Client: The target is a histone deacetylase domain-containing protein from Mesangiospermae.

Target sequence: MRHILDEHGKIAYALVRPPGHHAQPGRADGYCFLNNGGLAAKLALDSGRTKVAVVDIDVHYGNGTAEGFYHTDSVLTISLHMKHGSWGPSHPQTGLVDEIGKGEDIGYNLNIPLPNGSGNAAYEYAMNELVVPAVEKFLPELMVFVVGQDSSAFDPNGRQCLTMDGYRKIGQIMRGMADRHCNGRILIVQEGGYHITYSAYCLHATLAGVLNLQAPLLDDPMAFYPDDEKHAMEAVDIMKKCFKESFPFLKDICHI

Starting minibinder sequence: SDRFRMIVGGLSLEMTAEEFYEAFREFIRDDPPEAVARFQENSGETINEAALRSVIQTVRRRRQ

Folding the sequences together gives this model.
């Protein structure tokens, strides 16, 4: 991790098995005891960085990353995840909007639970209205982008409807924040993505976005056109009000 | 063109966007879904891991 983002390299894409964003400090949860996105943030701080932003769009709430940094203002943790429950009682019920950090570090954890069925428009809206302003206020030295293609349409383990173009747009937004705040430094950490073919299509589209390419290499093999994301847009508007009122860190940003 | 580092388990390779896309195109054409599904069953590897390993192997091969 330390050598990935030295002065010779700015962009890295890493897949480390097993998936790590569910791991919690001091206990296993889901499939991993260690937190890959959190470990990357920790190593960046140990190497002399003072601020790291972690943005997680795997369909499942990244509880391990959030809990690992709940008591610090050196890492901004943001998770966009499906609102309704994952895999039964063995997974803790967390990822609520009011889980914002503790003590002096209140306002450095942002949970964005999107309604099931949320797709390209809802994710882009949440990124532009919540994530981008929060990152701009925080001013990180490194972007950590935790990505799961299990937020894509037809993924057997998720209930979201992102397509290739949605992943490309999110990748572009993430790269833009890295360019503006982090001298172009971004680490992408691969998590979920279980559809036998579409996951790889969305993966390459994610990279197309991060690399600022005009289009993905492949045409989208899925004919999916979400009709209406109004409930998700309304949910984002409600979260925006909540964050404005509850987060001292974000309170002076007029459009949050 | 932009360069980036791809890391899959113990493998690491810096590449250009063009190298990635050419190798990824080969993976999609050469690894039909049935073969990828059988590979996943035997190794527990996701299509994402298979794609990224194939990309690293292909970029290394093409540079020889």
């Amino acid at each position: 991790m330390r050598h990935i983002l030295d002065e010779h390299g700015k962009i890295a894409y890493a897949l480390v098995r097993p998936p790590g964003h569910h791991a919690q400090p001091g206990r296993a949860d889901g499939y991993c005891f260690l937190n890959n996105g959190g470990l990357a943030a920790k190593l960046a701080l140990d190497s002399g960085r003072t601020k790291v932003a972690v943005v997680d769009i795997d369909v499942h709430y990244g509880n391990g990353t959030a809990e690992g940094f709940y008591h610090t203002d050196s890492v901004l943790t943001i998770s966009l995840h499906m609102k309704h429950g994952s895999w039964g009682p063995s997974h803790p019920q967390t990822g609520l909007v009011d889980e914002i950090g503790k003590g002096e570090d209140i306002g450095y954890n942002l949970n964005i639970p999107l309604p099931n069925g949320s797709g390209n428009a809802a994710y882009e809206y949440a990124m532009n209205e919540l994530v981008v302003p929060a990152v701009e206020k925080f001013l990180p030295e490194l972007m950590v982008f935790v990505v799961g293609q299990d937020s894509s349409a037809f993924d057997p383990n998720g209930r979201q409807c992102l397509t290739m173009d949605g992943y490309r747009k999110i990748g572009q937004i993430m790269r833009g924040m890295a360019d503006r705040h982090c001298n172009g430094r971004i680490l992408i950490v691969q998590e979920g993505g279980y559809h036998i073919t579409y996951s790889a299509y969305c993966l390459h589209a994610t990279l197309a976005g991060v690399l600022n390419l005009q289009a993905p290499l492949l045409d989208d093999p899925m004919a999916f056109y979400p009709d209406d994301e109004k409930h998700a847009m309304e949910a984002v508007d409600i979260m925006k009000k909540c964050f404005k009122e509850s987060f001292p860190f974000l309170k002076d940003i007029c459009h949050i | 063109s932009d360069r980036f580092r791809m890391i899959v388990g113990g493998l690491s390779l810096e590449m250009t966007a063009e190298e990635f896309y050419e190798a990824f195109r080969e993976f999609i054409r050469d690894d039909p879904p049935e073969a990828v599904a059988r590979f996943q069953e035997n190794s527990g590897e996701t299509i994402n891991e298979a794609a990224l390993r194939s990309v690293i192997q292909t970029v290394r091969r093409r540079r020889q």

All structures and binding effects here come from computation, not measurement.

What is the expected affinity change for the binder's P32M variant?

Consultant: An increase. P32, in the binder's first helix, has no lasting contact with the target, whereas methionine reaches target T197 and Y201. Its long, flexible side chain probably covers a surface that proline cannot reach. This variant becomes the incumbent, the design on which further mutations are made.

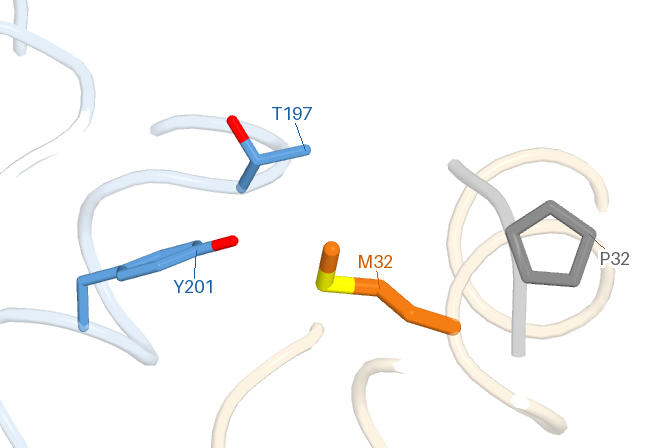
P32M with target T197 and Y201, showing the old side chain in gray, the new one in orange and target residues in blue. Dashes in these pictures mark polar contacts in a single prediction; the text follows the consensus of the predictions, so the two can differ.

Client: If we make F4I and L52V, do we lose affinity?

Consultant: No, we are predicted to gain it, and both join the incumbent. On the binder's strand, isoleucine keeps phenylalanine's contacts with target I11, L207 and L211, while neighbouring M6 gains target Y13 and L207. In the second helix, V52 keeps target Y13 but gives up L15 and L203. Smaller side chains may let the strand settle better, though neither mutation can be credited alone.

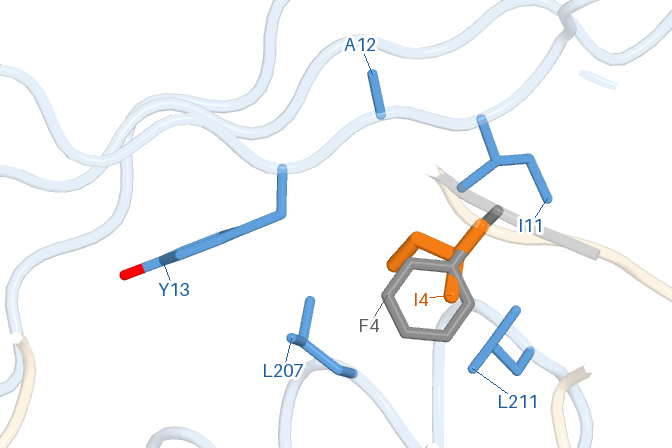
F4I with target I11, A12, Y13, L207 and L211.

Client: How would you categorise V8L: affinity-enhancing, affinity-reducing or affinity-neutral?

Consultant: Affinity-neutral, as modelled. Either side chain at this strand position rests against target L15. Binder G9 regains a backbone hydrogen bond to that same residue, without evident benefit, so the incumbent keeps valine.

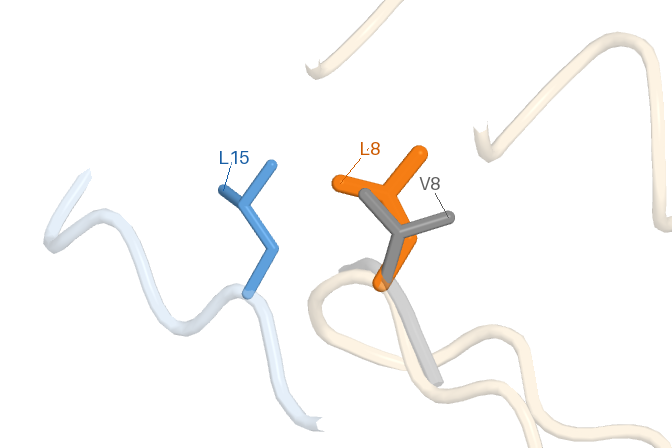
V8L beside target L15.

Client: Does R5E favour binding or disfavour it?

Consultant: Neither, the prediction suggests. Both residues form backbone hydrogen bonds with target I11 and Y13 and lie against A12. Strand pairing uses the main chain, which probably explains why reversing the charge is tolerated. R5 stays.

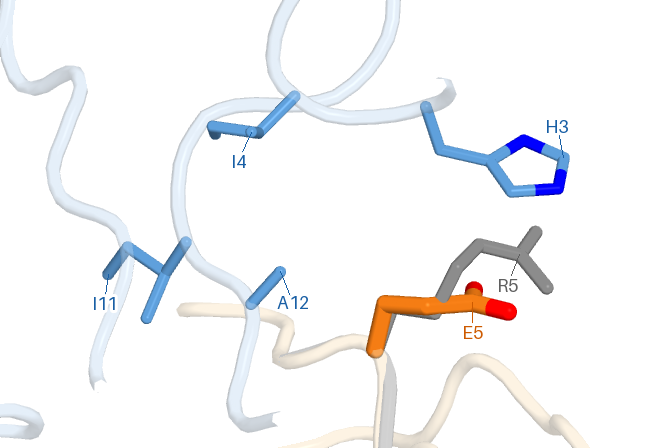
R5E with target H3, I4, I11 and A12.

Client: Is the M32N variant a better binder than the incumbent?

Consultant: No, it is predicted to be poorer. Asparagine loses methionine's contacts with target T197 and Y201 and finds no stable replacement. It seems too short and polar for this patch, so M32 stays.

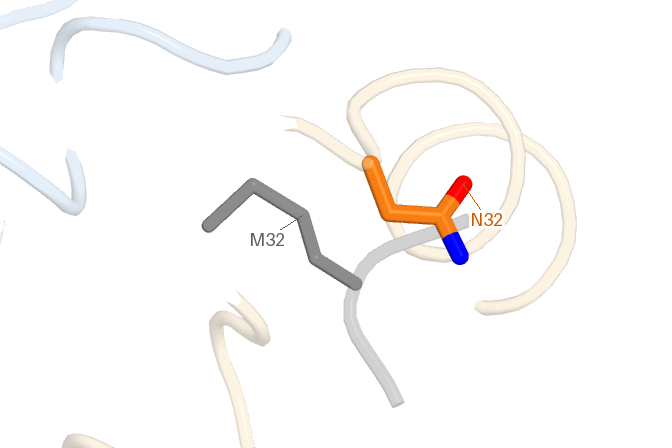
M32N, with the old binder laid onto the new pose and no target residue near enough to draw.

Client: What affinity change is expected from R25V with N48S?

Consultant: None to speak of. Valine, in the first helix, meets target L218 just as arginine does. In the second helix, serine preserves the hydrogen bond to target Q149 but loses asparagine's packing against S199 and L203 and its bond to the A200 backbone. Binder I47 picks up target S199, perhaps compensating. Neither mutation is kept.

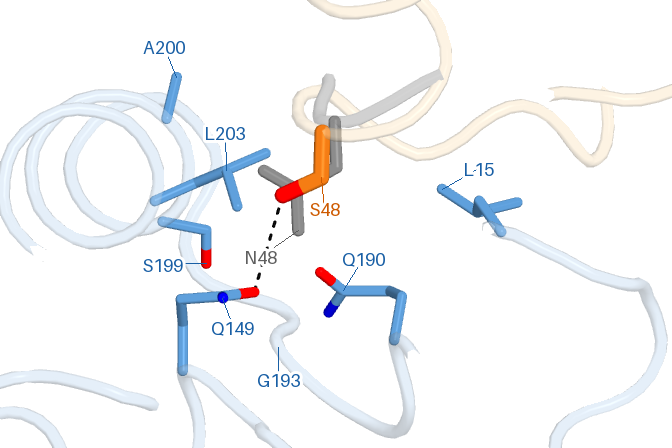
N48S among target residues including Q149, S199, A200 and L203.

Client: If we make E49V, do we lose affinity?

Consultant: No, predicted affinity is kept. This second-helix position still touches target L15, but valine cannot form glutamate's salt bridge to target R17. That pairing apparently adds little, as is common when water competes for the charges. The incumbent is unchanged.

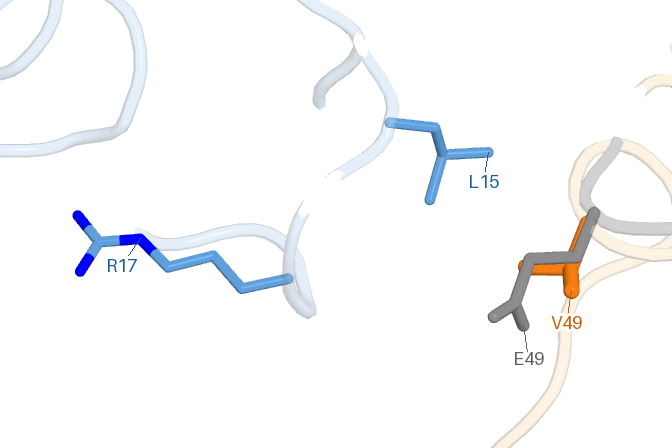
E49V with target L15 and R17.

Client: Is I4F with R5L affinity-enhancing, affinity-reducing or affinity-neutral?

Consultant: Affinity-reducing, by prediction. Phenylalanine holds target I11 and L211, but both it and binder M6 lose target L207. Leucine preserves the strand pairing and adds target H3. The bulky ring may disturb the packing around L207, although the two effects are not separated here. Both mutations are dropped.

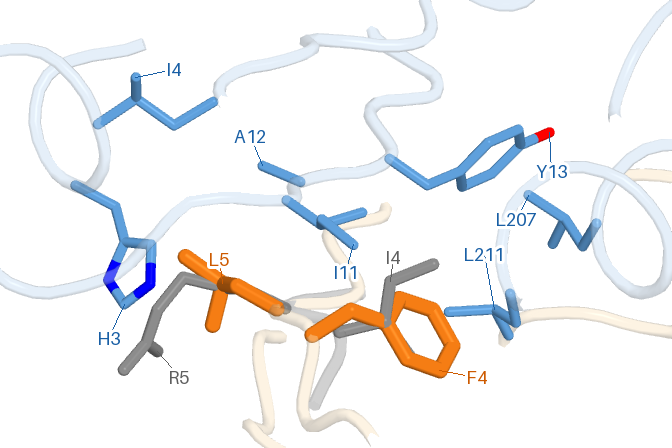
R5L and I4F with target residues including H3, I11, Y13, L207 and L211.

Client: Does M32S favour binding or disfavour it?

Consultant: It is computed to disfavour it. Serine has no persistent partner where methionine lies against target T197 and Y201, and contacts also shift further along the first helix. As with asparagine, a short polar side chain seems unable to cover the patch. M32 remains.

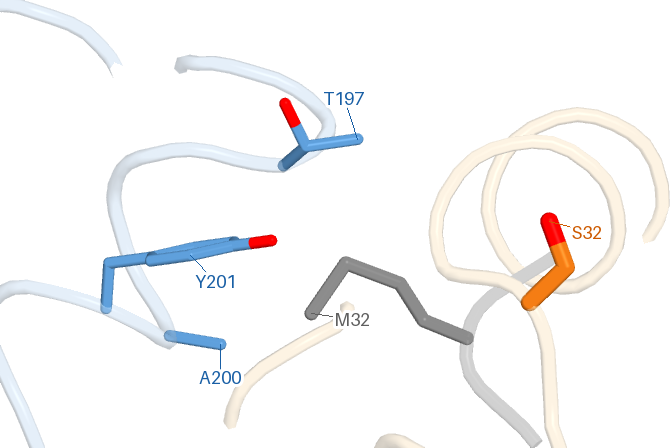
M32S with target T197, A200 and Y201.

Client: Does the F39I variant bind better than the incumbent?

Consultant: Yes, it is predicted to be the better binder, and it becomes the incumbent. This first-helix position sits against target I196 before and after, and binder G44 loses a hydrogen bond to target R17, so the contacts do not explain the gain. A compact, branched side chain may simply fit more comfortably than a ring.

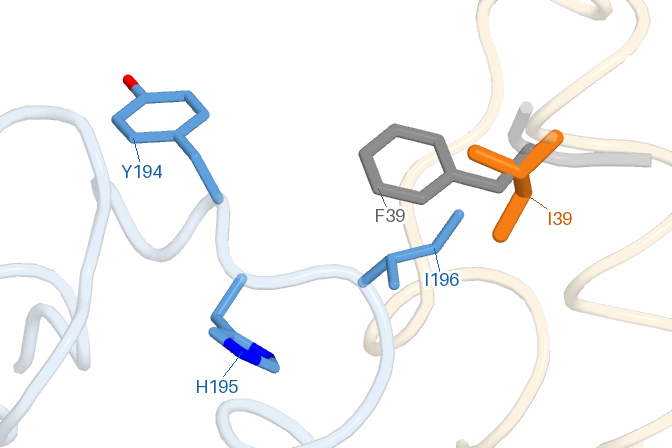
F39I with target Y194, H195 and I196.

Client: What is the expected affinity change for R25K with I47V?

Consultant: Essentially none. Lysine keeps target L218 but lacks the contact that arginine now makes with target H204. Valine, in the second helix, retains target I196 and A200 despite having one carbon fewer. Both positions seem to tolerate conservative changes, and the incumbent stands.

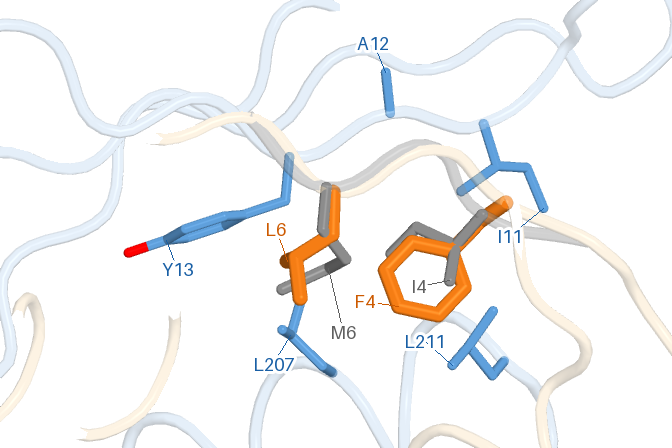
I47V with target H195, I196, T197, S199 and A200.

Client: If we make I4F and M6L, do we lose affinity?

Consultant: Yes, predicted affinity falls. F4 still meets target I11 and L211, and L6 still meets target Y13, but neither strand position reaches target L207 any longer. Both variants that restore phenylalanine fare worse, which casts suspicion on the ring, though each carries a second mutation. The binder keeps I4 and M6.

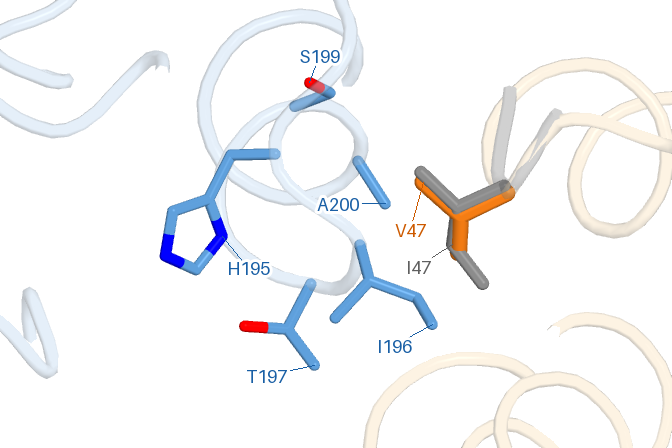
I4F and M6L with target I11, A12, Y13, L207 and L211.

Client: Would you class I4M as enhancing, reducing or neutral?

Consultant: Affinity-neutral, in the prediction. Methionine keeps isoleucine's contacts with target I11, L207 and L211. Binder M6 loses target L207 here too, so that loss appears tolerable, perhaps because position 4 still covers it. The incumbent retains isoleucine.

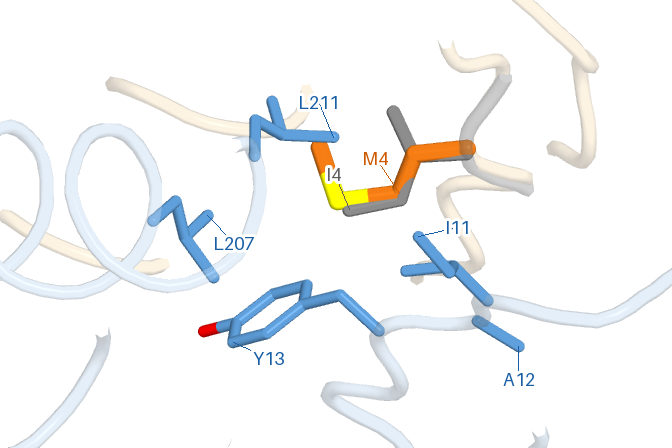
I4M with target I11, A12, Y13, L207 and L211.

Client: Is binding favoured or disfavoured by F24Y?

Consultant: Neither, it seems from the model. The first-helix ring stays against target A200, L203 and H204, and tyrosine adds a hydrogen bond to the A200 backbone. That bond may only repay the cost of taking a hydroxyl out of water. F24 stays.

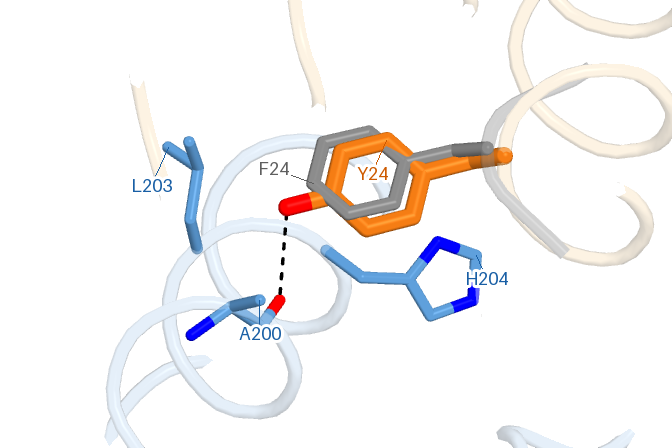
F24Y with target A200, L203 and H204.

Client: Is the variant with A17G and R25K a better binder than the incumbent?

Consultant: No, they are predicted to be on par. In the first helix, alanine nestles against target L211 and L213, which glycine only grazes. Lysine again keeps target L218 and loses H204. Binder G44 and E49 regain polar contacts with target R17, possibly offsetting the thinner packing. Neither mutation is carried forward.

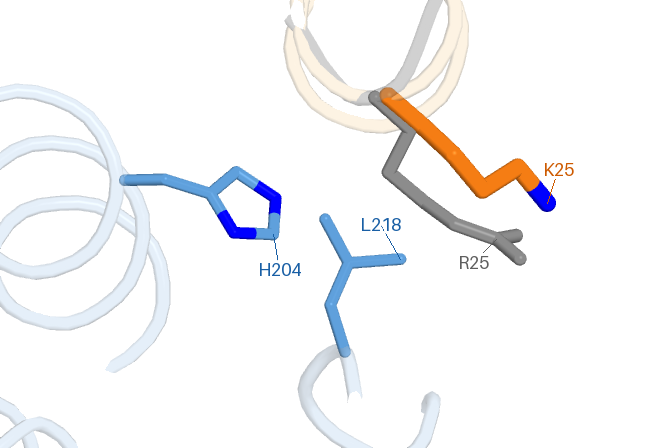
R25K with target H204 and L218.

Client: What affinity change should we expect from E49F?

Consultant: Nothing appreciable. Phenylalanine leans on target L15 as glutamate does, and the larger hydrophobic surface finds no additional partner. Together with E49V, this suggests a permissive position. The incumbent keeps glutamate.

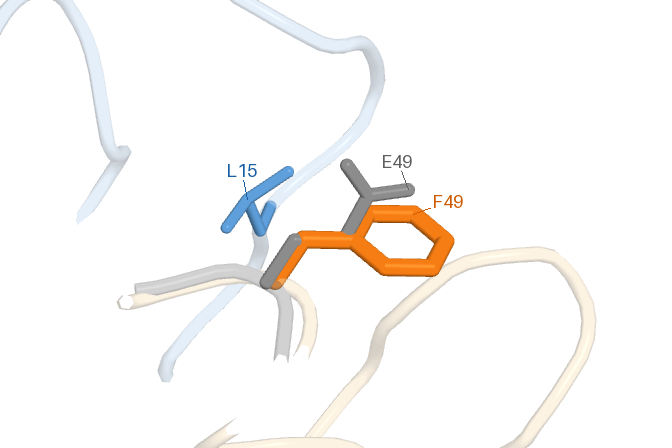
E49F beside target L15.

Client: Does making M32W cost us affinity?

Consultant: Yes, modelled affinity falls. Tryptophan touches target T197 but loses Y201. Hydrophobic bulk alone is apparently insufficient, and the rigid ring probably cannot follow the surface as methionine does. M32 is retained.

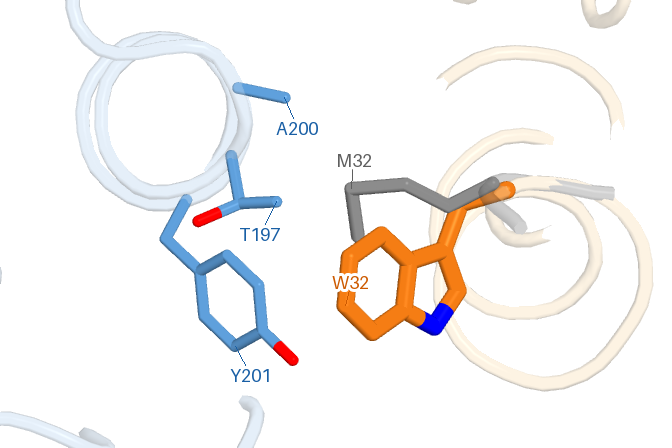
M32W with target T197, A200 and Y201.

Client: Where does G9A fall: affinity-enhancing, affinity-reducing or affinity-neutral?

Consultant: Affinity-neutral, as computed. In the loop after the binder's strand, glycine and alanine both merely brush target L15, so the added methyl seems to have little to engage. G9 stays.

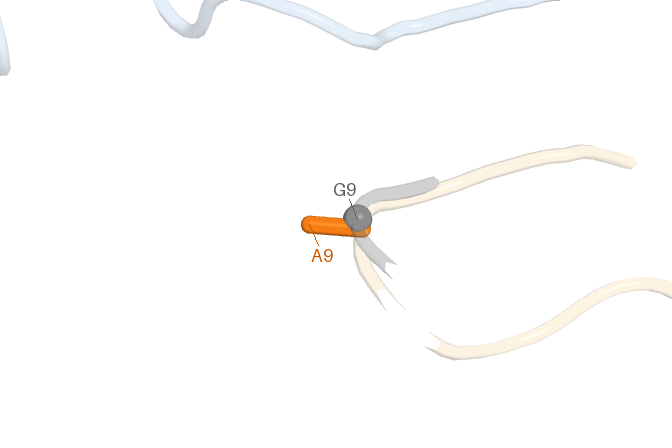
G9A, with no target residue near enough to draw.

Client: Which design is best overall?

Consultant: The incumbent carrying F4I, P32M, F39I and L52V. It is predicted to be far better than the start, and its interface is modelled with confidence.

Final sequence: SDRIRMIVGGLSLEMTAEEFYEAFREFIRDDMPEAVARIQENSGETINEAAVRSVIQTVRRRRQ

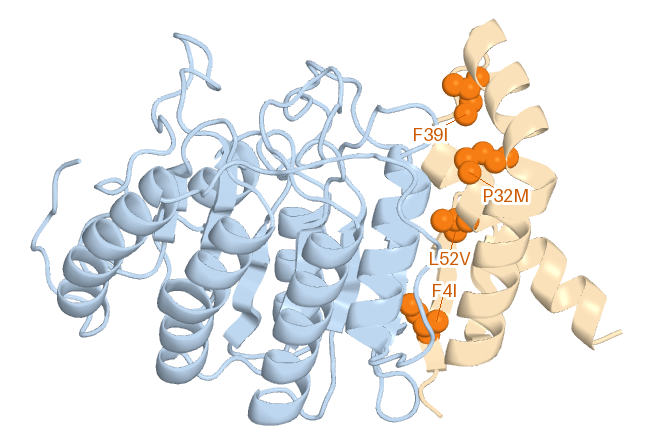
The whole final complex, with the target in pale blue, the binder in pale orange and side chains that differ from the start as orange spheres.

Client: What does this target want from a binder?

Consultant: The predictions favour a paired strand backed by well-fitted hydrophobic side chains. Binder positions 5 and 7 hydrogen-bond to the backbone of target I11, Y13 and L15. Position 4 suits isoleucine or methionine against target I11, L207 and L211, with binder M6 alongside.

In the helices, the clearest preferences are methionine at 32, spanning target T197 and Y201, and isoleucine over phenylalanine at 39, against target I196. The binder's aromatic F20, Y21 and F24 gather around target H204, while binder N48 hydrogen-bonds to target Q149 and V52 rests on target Y13, though no variant isolates the worth of these contacts.

The predictions argue against proline, short polar residues or tryptophan at 32 and, less certainly, phenylalanine at 4. They show little reward for changing the charge at 5 or 49, enlarging 8 or 9, or adding a hydrogen bond at 24.